The target is a RelE/StbE family addiction module toxin from Enterococcus.

Target sequence: MLNYRTTKRFDKDVKKLIKQGKPLEKLQTAMDLLINEEELGQEYKLHPLEPKNQIPKRWDMHIGGQSSDWVVIFYYEFEKNTIIFERTGSHSELFK

Starting nanobody, numbered sequentially along its chain: EVQLVESGGGLVQPGRSLTLSCAASGFSFGYKYSGWYRQAPGKQRELVAAIFFEITVYADSVKGRFTISRDNAKNSIYLQMNSLRPEDTALYYCARLNKDSSGDLYIVWGQGTQVTVSS

Here is the predicted structure of the unmutated complex.
């Protein structure tokens, strides 16, 4: 089980999603899997975020299912003993 | 087995305060999503306040008046309700997002505690 933290931006993103009525259960499930280092199903489409050589290396995880572009962006702290949740929401909104 | 039991409701005058409590058994609240919802007669159940990790969220109608808190040592969450108004009259529910053995998510609801604000 990893230690975890959220950034101020992530907290803001979550508050926005709650006000929009988004189903937080999908977000909680994804975060639980990552924190507990459980095996991820292929539906999460986990991949490194570009540029792949950035420091820290950032990851993109799709959590919204079919037709949804809802993602969680995260990275690990030194030696990967802590996961940091950086952003969540629509991919198009997060990267415009 | 997960169970939620609310307490602290009652009849109060406008402008007064109440504290609702929700005790859990069968699990610890931890970082997982939990909160308070309310339902007034003829209306849909609405979110009042939620806590998820270190994040607290409030309905606009209660922001600045209500405070959610979590005490994991007592395995409880609370809703401090200040400056109560007649429009806060509702049945208040504690809720927690749980996961069954199949990995499917569901909400555990308490039975509710009535809050009535009137002269």
């Amino acid at each position: 089980m990893l230690n975890y933290r959220t950034t101020k931006r992530f907290d803001k993103d979550v508050k926005k999603l709650i006000k929009q009525g988004k189903p937080l259960e999908k977000l909680q499930t994804a975060m639980d899997l990552l924190i507990n280092e459980e095996e991820l199903g292929q539906e999460y489409k986990l991949h490194p975020l570009e540029p792949k050589n950035q420091i820290p290396k950032r990851w993109d995880m799709h959590i919204g299912g079919q037709s949804s572009d809802w993602v969680v962006i995260f990275y690990y702290e030194f030696e990967k003993n802590t996961i940091i949740f950086e952003r969540t929401g629509s991919h198009s909104e997060l990267f415009k | 087995e997960v169970q939620l039991v609310e307490s602290g409701g009652g009849l109060v005058q406008p402008g007064r305060s109440l504290t609702l409590s929700c005790a859990a058994s069968g699990f610890s609240f931890g970082y997982k999503y939990s909160g308070w919802y309310r339902q007034a007669p003829g209306k849909q159940r609405e979110l009042v306040a939620a806590i998820f990790f270190e994040i607290t969220v409030y309905a606009d109608s209660v922001k600045g008046r209500f405070t959610i808190s979590r005490d994991n040592a007592k395995n409880s969450i609370y809703l401090q309700m200040n400056s109560l108004r007649p429009e806060d009259t509702a049945l208040y529910y504690c809720a927690r997002l749980n996961k069954d053995s199949s990995g499917d998510l569901y909400i555990v609801w308490g039975q509710g505690t009535q809050v009535t604000v009137s002269s």

Every structure here is predicted, and every binding outcome is inferred from those predictions rather than measured.

## Design 1: CDR1 and CDR2

Q: With the starting nanobody as the baseline, what happens when it takes K32→Q and Y33→N in CDR1, plus F53→M and I55→Y in CDR2?

A: Computed binding goes down. In the baseline, binder K32 forms a salt bridge with target D32, while Y33, F53 and I55 cover hydrophobic target residues including L24, M31 and V14. The variant cannot be placed reliably, and no single swap can take the blame.

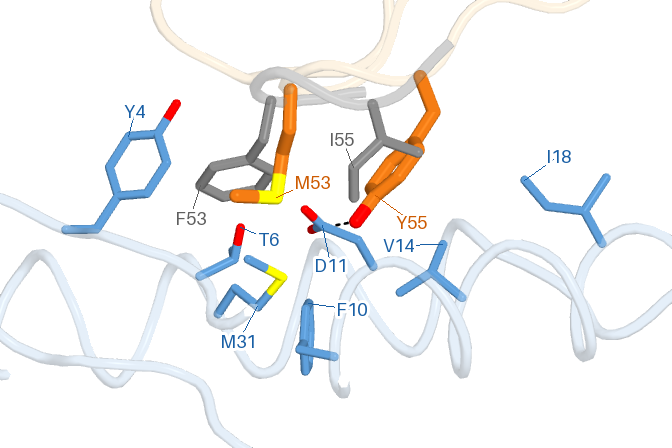
Binder swaps I55→Y and F53→M near target Y4, V14 and M31, with old side chains gray, new ones orange and target residues blue. These views use one predicted model apiece and draw its polar contacts as dashes; some don't hold up in repeat predictions, and the text doesn't count them.

## Design 2: position 52

Q: What does F52→Q do in CDR2?

A: It is predicted to be deleterious. Binder F52 nestles among target V14, L24, L27, Q28 and M31, whereas the glutamine variant has no dependable pose. A polar amide is probably a poor substitute for an aromatic ring on this largely greasy patch.

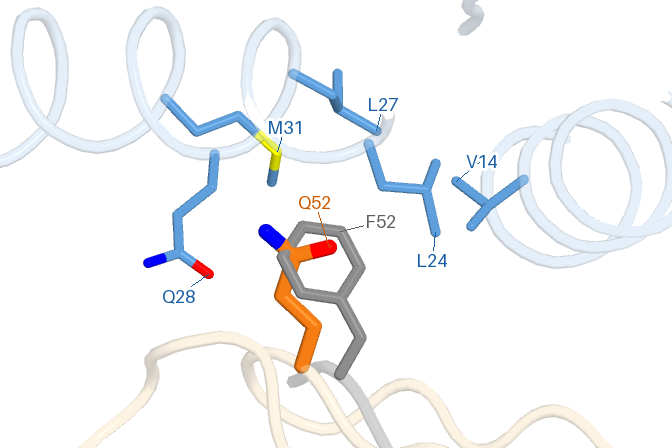
Binder F52→Q among target V14, L24, L27, Q28 and M31.

## Design 3: position 56

Q: How does T56→D, also in CDR2, fare?

A: It ranks worse. Binder T56 only grazes target K15, yet with aspartate the docking becomes uncertain. So faint a contact does not explain the loss, but a nearby lysine is evidently no guarantee that an acid will help.

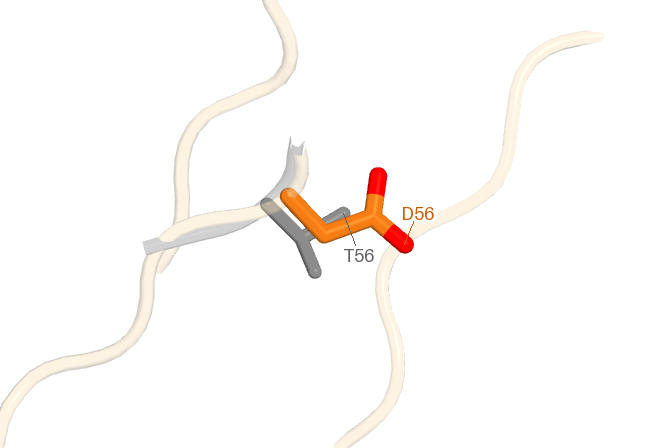
Binder T56→D, with no target residue close enough to draw.

## Design 4: position 53

Q: What comes of exchanging aromatic rings in CDR2, with F53→W?

A: The modelled interaction gets weaker. Binder F53 lies against target Y4, M31 and I35, and no convincing complex emerges with tryptophan. The larger ring may not fit the space available.

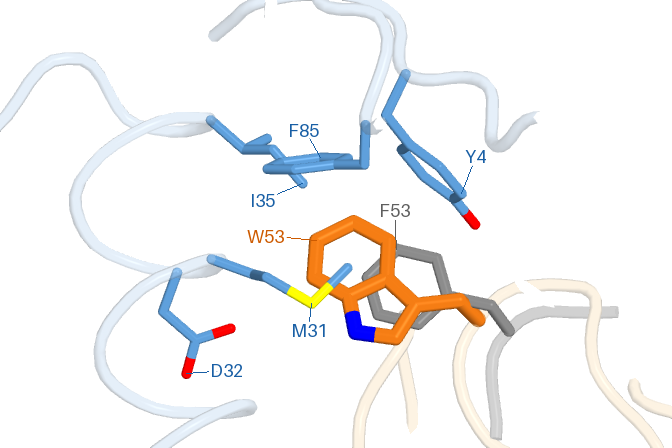
Binder F53→W beside target Y4, M31 and I35.

## Design 5: position 31

Q: What is the effect of Y31→V in CDR1?

A: Computed binding goes up sharply, and this design becomes the baseline. Binder Y31 rested on target Y4 and D32 and hydrogen-bonded to the latter, while valine makes no lasting contact.

The gains lie elsewhere: binder K99 forms a salt bridge with target D32, and binder F53 and L105 reach target Q28, although binder Y33 loses its backbone hydrogen bond to that glutamine. Removing the bulky ring may let the loops settle more favorably.

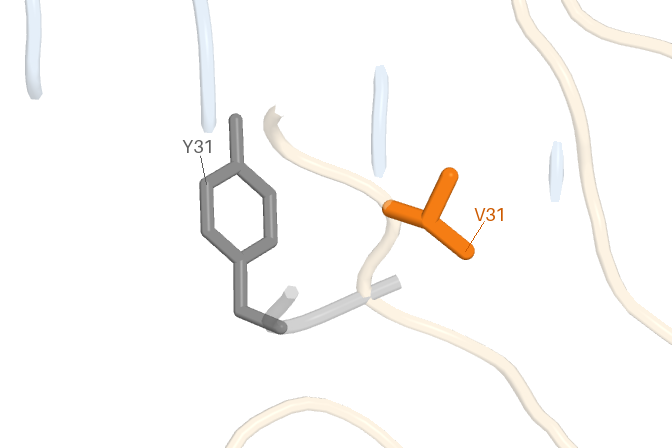
Binder Y31→V, with the old binder laid onto the new pose and no target residue near enough to show.

## Design 6: all three loops

Q: How do K32→R in CDR1, V57→D in CDR2, and L97→F and K99→R in CDR3 work together?

A: They are expected to hurt badly, and the binder's placement becomes unclear. In the baseline, V57 meets target K15, I18 and K19, L97 meets target L24 and E25, and the binder's K32 and K99 engage target Q28 and D32 respectively. Putting a charge against target I18 could be costly, but this design does not isolate that effect.

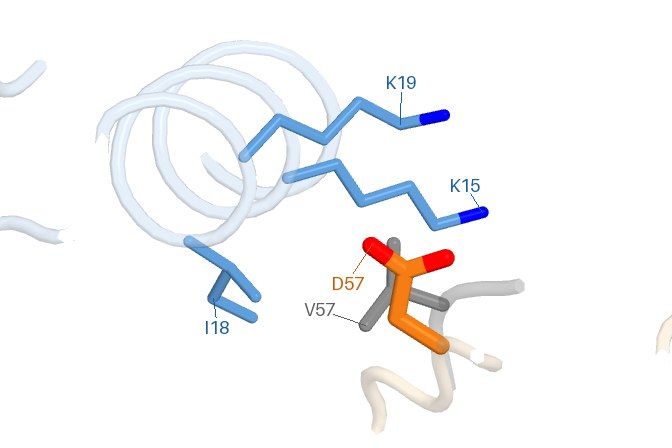
Binder V57→D beside target K15, I18 and K19.

## Design 7: position 56

Q: What about T56→I in CDR2?

A: It is predicted to be beneficial, and I56 joins the baseline. Like threonine, isoleucine only brushes target K15, so the contacts offer no explanation. Its branched, nonpolar side chain might support the local shape of the binder.

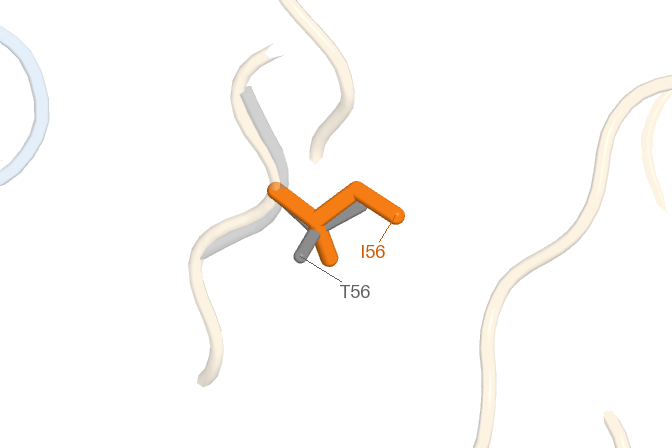
Binder T56→I, with no target residue within drawing distance.

## Design 8: CDR1 and CDR2

Q: What follows from G30→Y and Y33→P in CDR1, combined with A50→V and F52→V in CDR2?

A: The design ranks far worse, with no trustworthy pose. In the baseline, G30 makes a backbone hydrogen bond with target Q28, Y33 covers target I18 and L24, A50 skims that same I18, and F52 fills the patch around target L27. Proline could distort CDR1 and V52 could leave a gap, though the swaps' effects cannot be separated here.

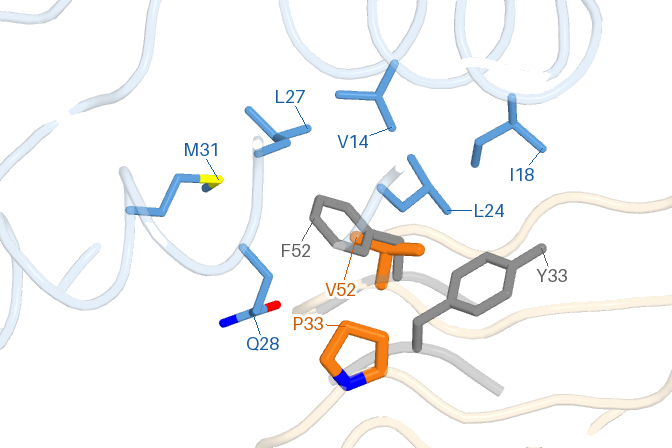
Binder F52→V and Y33→P near target V14, I18, L24, L27 and M31.

## Design 9: position 32

Q: What does K32→R in CDR1 do by itself?

A: Computed binding goes down. Arginine keeps both the packing against target Q28 and the salt bridge to target D32. Elsewhere, binder F53 parts from target Q28, and binder L47 from target K19. Those losses may outweigh any relief from binder K63 moving away from the like charge of target K19.

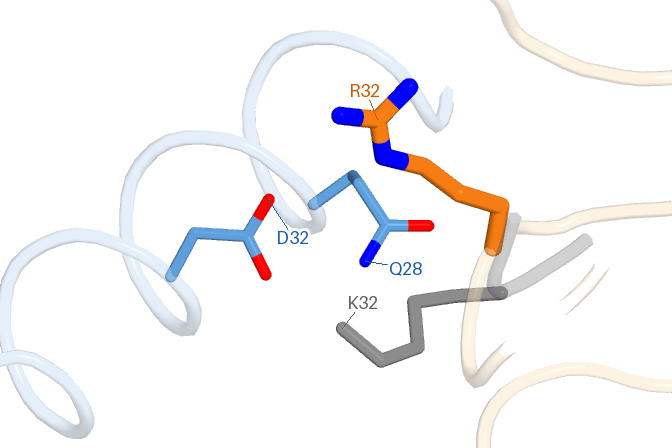
Binder K32→R next to target Q28 and D32.

## Design 10: all three loops

Q: Where do Y33→T in CDR1, I55→V in CDR2, and L97→W and L105→N in CDR3 leave the binder?

A: The modelled interaction gets much weaker, and no clear binding mode remains. The baseline's Y33 covers target I18 and L24, its I55 meets target F10, D11, V14 and K15, and both leucines lean on target E25. Reshaping so much packing at once plausibly spoils the fit.

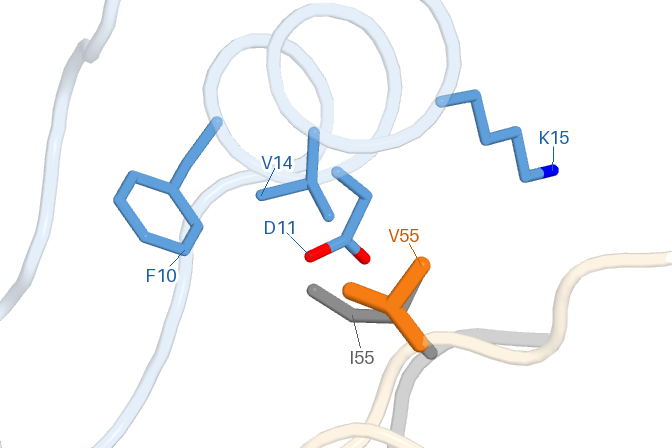
Binder I55→V against target F10, D11, V14 and K15.

## Design 11: CDR1 and CDR3

Q: What happens with F29→P, V31→G and K32→R in CDR1, plus K99→R in CDR3?

A: The set is expected to help, and all four swaps enter the baseline. Binder R32 still lies against target Q28, but trades lysine's salt bridge with target D32 for a hydrogen bond to target Y4 and a backbone hydrogen bond with Q28. Binder R99 preserves its position's bridge to target D32.

Binder position 29 stays out of steady contact, and G31 just reaches target Q28. Binder L97 also picks up that glutamine, while F53 loses target I35. Since K32→R alone ranks worse, proline and glycine may reshape the loop to suit it, but the credit belongs to the group.

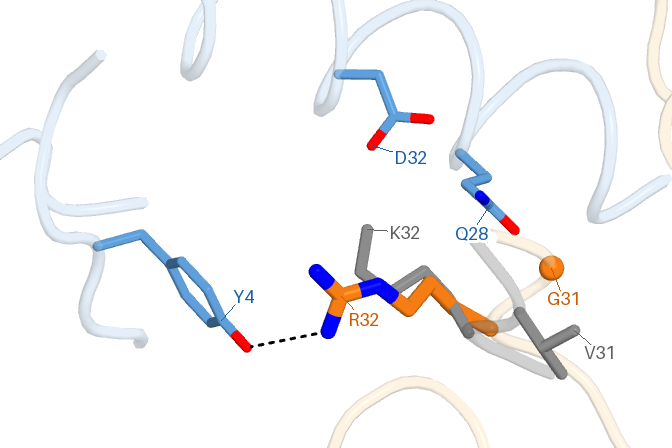
Binder K32→R and V31→G near target Y4, Q28 and D32.

## Design 12: position 105

Q: How does L105→S in CDR3 compare with the baseline?

A: It ranks worse. Leucine sits against target E25 and Q28; serine keeps the first contact and hydrogen-bonds to target Q28 and T29. Binder R32 gains a bridge to target D32, and F53 trades target Q28 for I35, but the hydrogen bonds from binder G30 to target Q28 and from R32 to target Y4 vanish. New polar contacts, which compete with water, may not repay these losses.

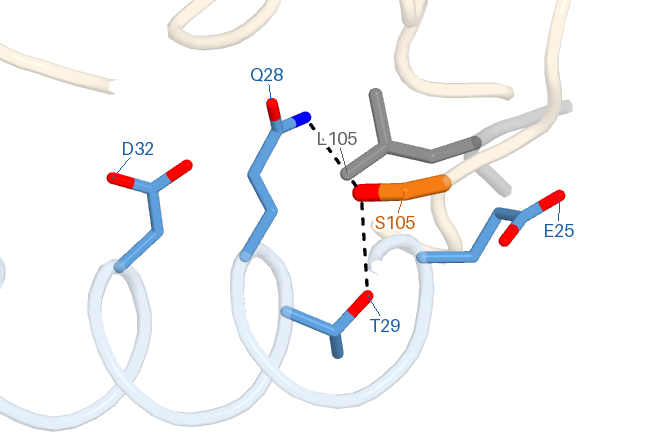
Binder L105→S beside target E25, Q28 and T29.

## Design 13: position 55

Q: What does I55→R do in CDR2?

A: Computed binding drops steeply. Binder I55 fits against target F10, D11, V14 and K15, and the arginine variant finds no reliable placement. Although target D11 offers an opposite charge, the site probably prefers a compact hydrophobic group, and target K15 could repel arginine.

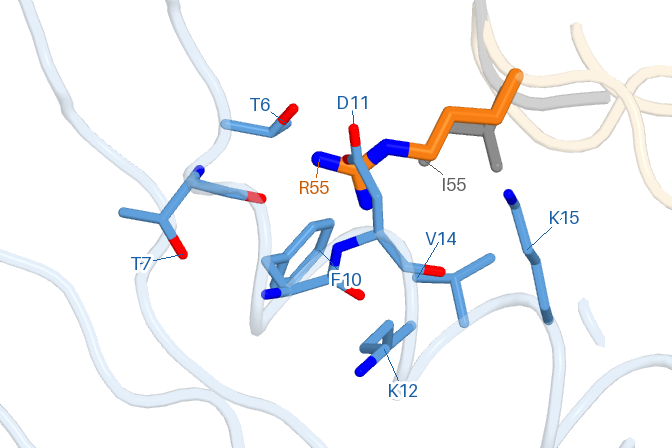
Binder I55→R, laid onto the earlier design's pose, near target F10, D11, V14 and K15.

## Design 14: position 57

Q: What is the result of V57→A in CDR2?

A: It is predicted to be neutral, and the baseline keeps valine. Alanine holds on to target K15 and I18 but no longer reaches K19, and binder L97 slips off target Q28. Those two contacts seem to matter little here.

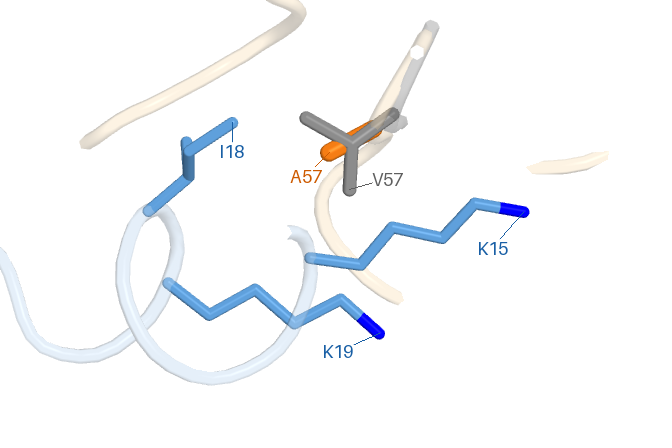
Binder V57→A alongside target K15, I18 and K19.

## Design 15: position 50

Q: How does A50→V in CDR2 fare alone?

A: It is predicted to be strongly deleterious. Valine presses on target I18, which alanine only skims, but binder Y33 loses its own contact with I18, and binder L47 and K63 move away from target K19. The extra bulk may act as a wedge, gaining a contact at its neighbors' expense.

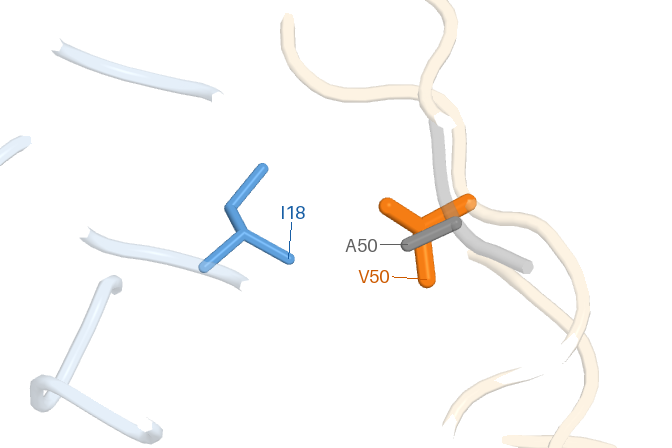
Binder A50→V next to target I18.

## Design 16: all three loops

Q: What do R32→N and S34→T in CDR1, E54→D in CDR2 and L97→A in CDR3 add up to?

A: The modelled interaction gets far weaker. Binder N32 retains the contacts with target Q28 but drops the hydrogen bond to target Y4. Binder A97 loses target E25 and hardly reaches Q28, and binder Y33 comes off target I18. Binder D54 still bonds to target Y4, and position 34 has no stable contact either way. The shortening at 32 and 97 is therefore a plausible, unproven cause.

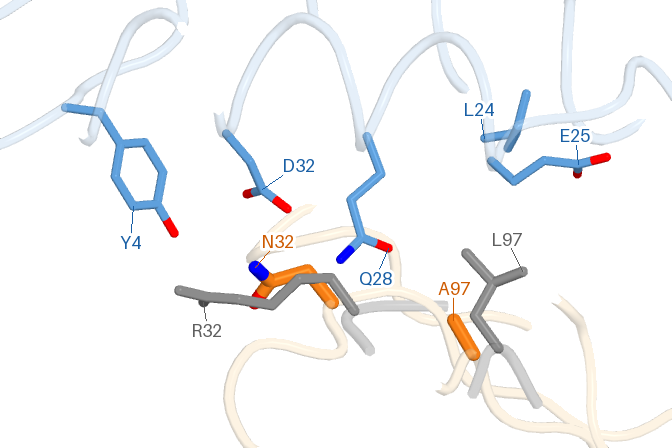
Binder R32→N and L97→A near target Y4, E25 and Q28.

## Design 17: position 99

Q: What happens with R99→H in CDR3?

A: Computed binding stays about level, and R99 remains in the baseline. Histidine gives up the salt bridge to target D32 and finds no steady partner. The bridge may be worth little because pairing charges costs them some of their hydration.

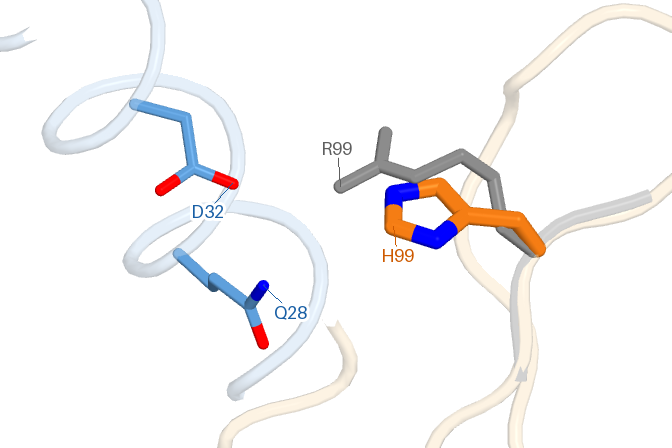
Binder R99→H with target Q28 and D32.

## Design 18: position 58

Q: What is the effect of Y58→D in CDR2?

A: The design ranks about the same, so the baseline stands. Both side chains make only glancing contact with target K19, which may be why such different chemistry is tolerated.

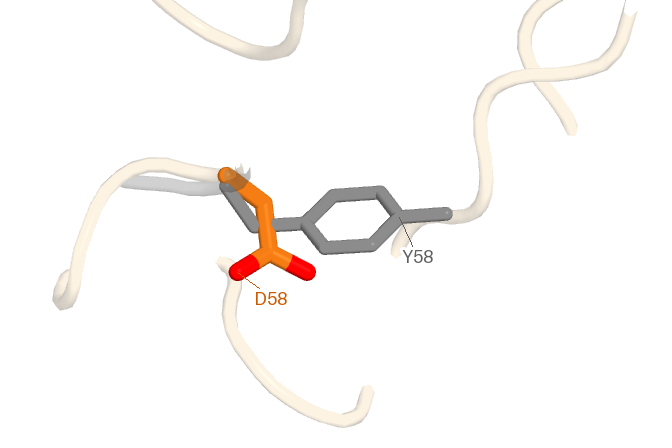
Binder Y58→D, with no target residue near enough to appear.

## Design 19: position 33

Q: And Y33→L in CDR1?

A: The swap is predicted to be neutral and is not carried forward. Tyrosine covers target I18 and L24, while leucine meets only L24. A sizeable hydrophobic side chain appears sufficient, without the ring or hydroxyl.

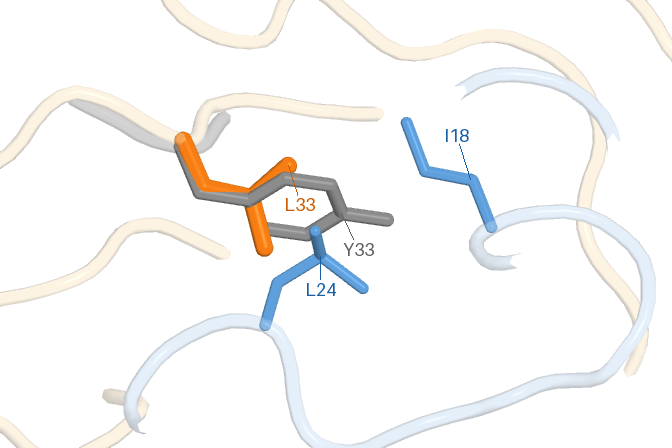
Binder Y33→L beside target I18 and L24.

## The resulting nanobody

Design 11 is the best overall, with a confidently predicted interface, and ranks far better than the start. Relative to that start it carries F29→P, Y31→G, K32→R, T56→I and K99→R.

Its sequence: EVQLVESGGGLVQPGRSLTLSCAASGFSPGGRYSGWYRQAPGKQRELVAAIFFEIIVYADSVKGRFTISRDNAKNSIYLQMNSLRPEDTALYYCARLNRDSSGDLYIVWGQGTQVTVSS

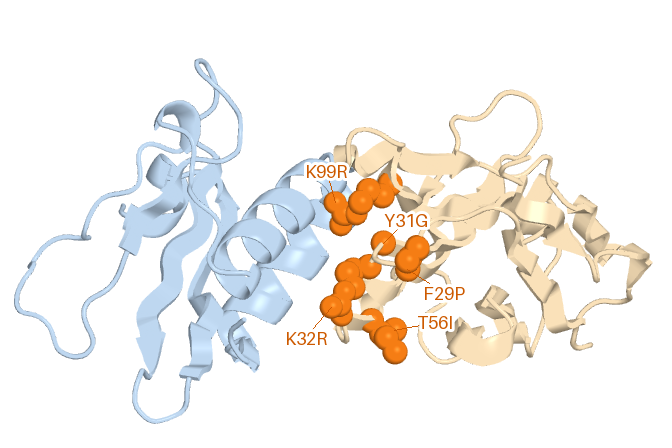
The whole final complex, with the target pale blue, the binder pale orange and side chains that differ from the start as orange spheres.

## What this target wants

The predictions favor closely fitted hydrophobic side chains on the target's helices, led by CDR2. Binder F52 covers target V14, L24, L27 and M31, binder F53 meets M31 and the strand residue Y4, and binder I55 sits by target F10 and V14. Around that core, the binder does well with tyrosine or leucine at 33, valine or alanine at 57, and leucine at 105. Leucine also seems suited to 97, though it is only changed alongside other positions.

In CDR1, the predictions favor a small residue at 31. Binder G30 and R32 hydrogen-bond with target Q28, and binder R32 and E54 with target Y4, but arginine at 32 is favored only with its accompanying swaps. Isoleucine is preferred at binder 56 for reasons the contacts do not reveal, while 58 and 99 tolerate the single swaps tried.

The predictions argue against polar or charged residues at binder 52 and 55, extra bulk at 50 and 53, aspartate at 56, and trading the packing at 105 for serine's hydrogen bonds.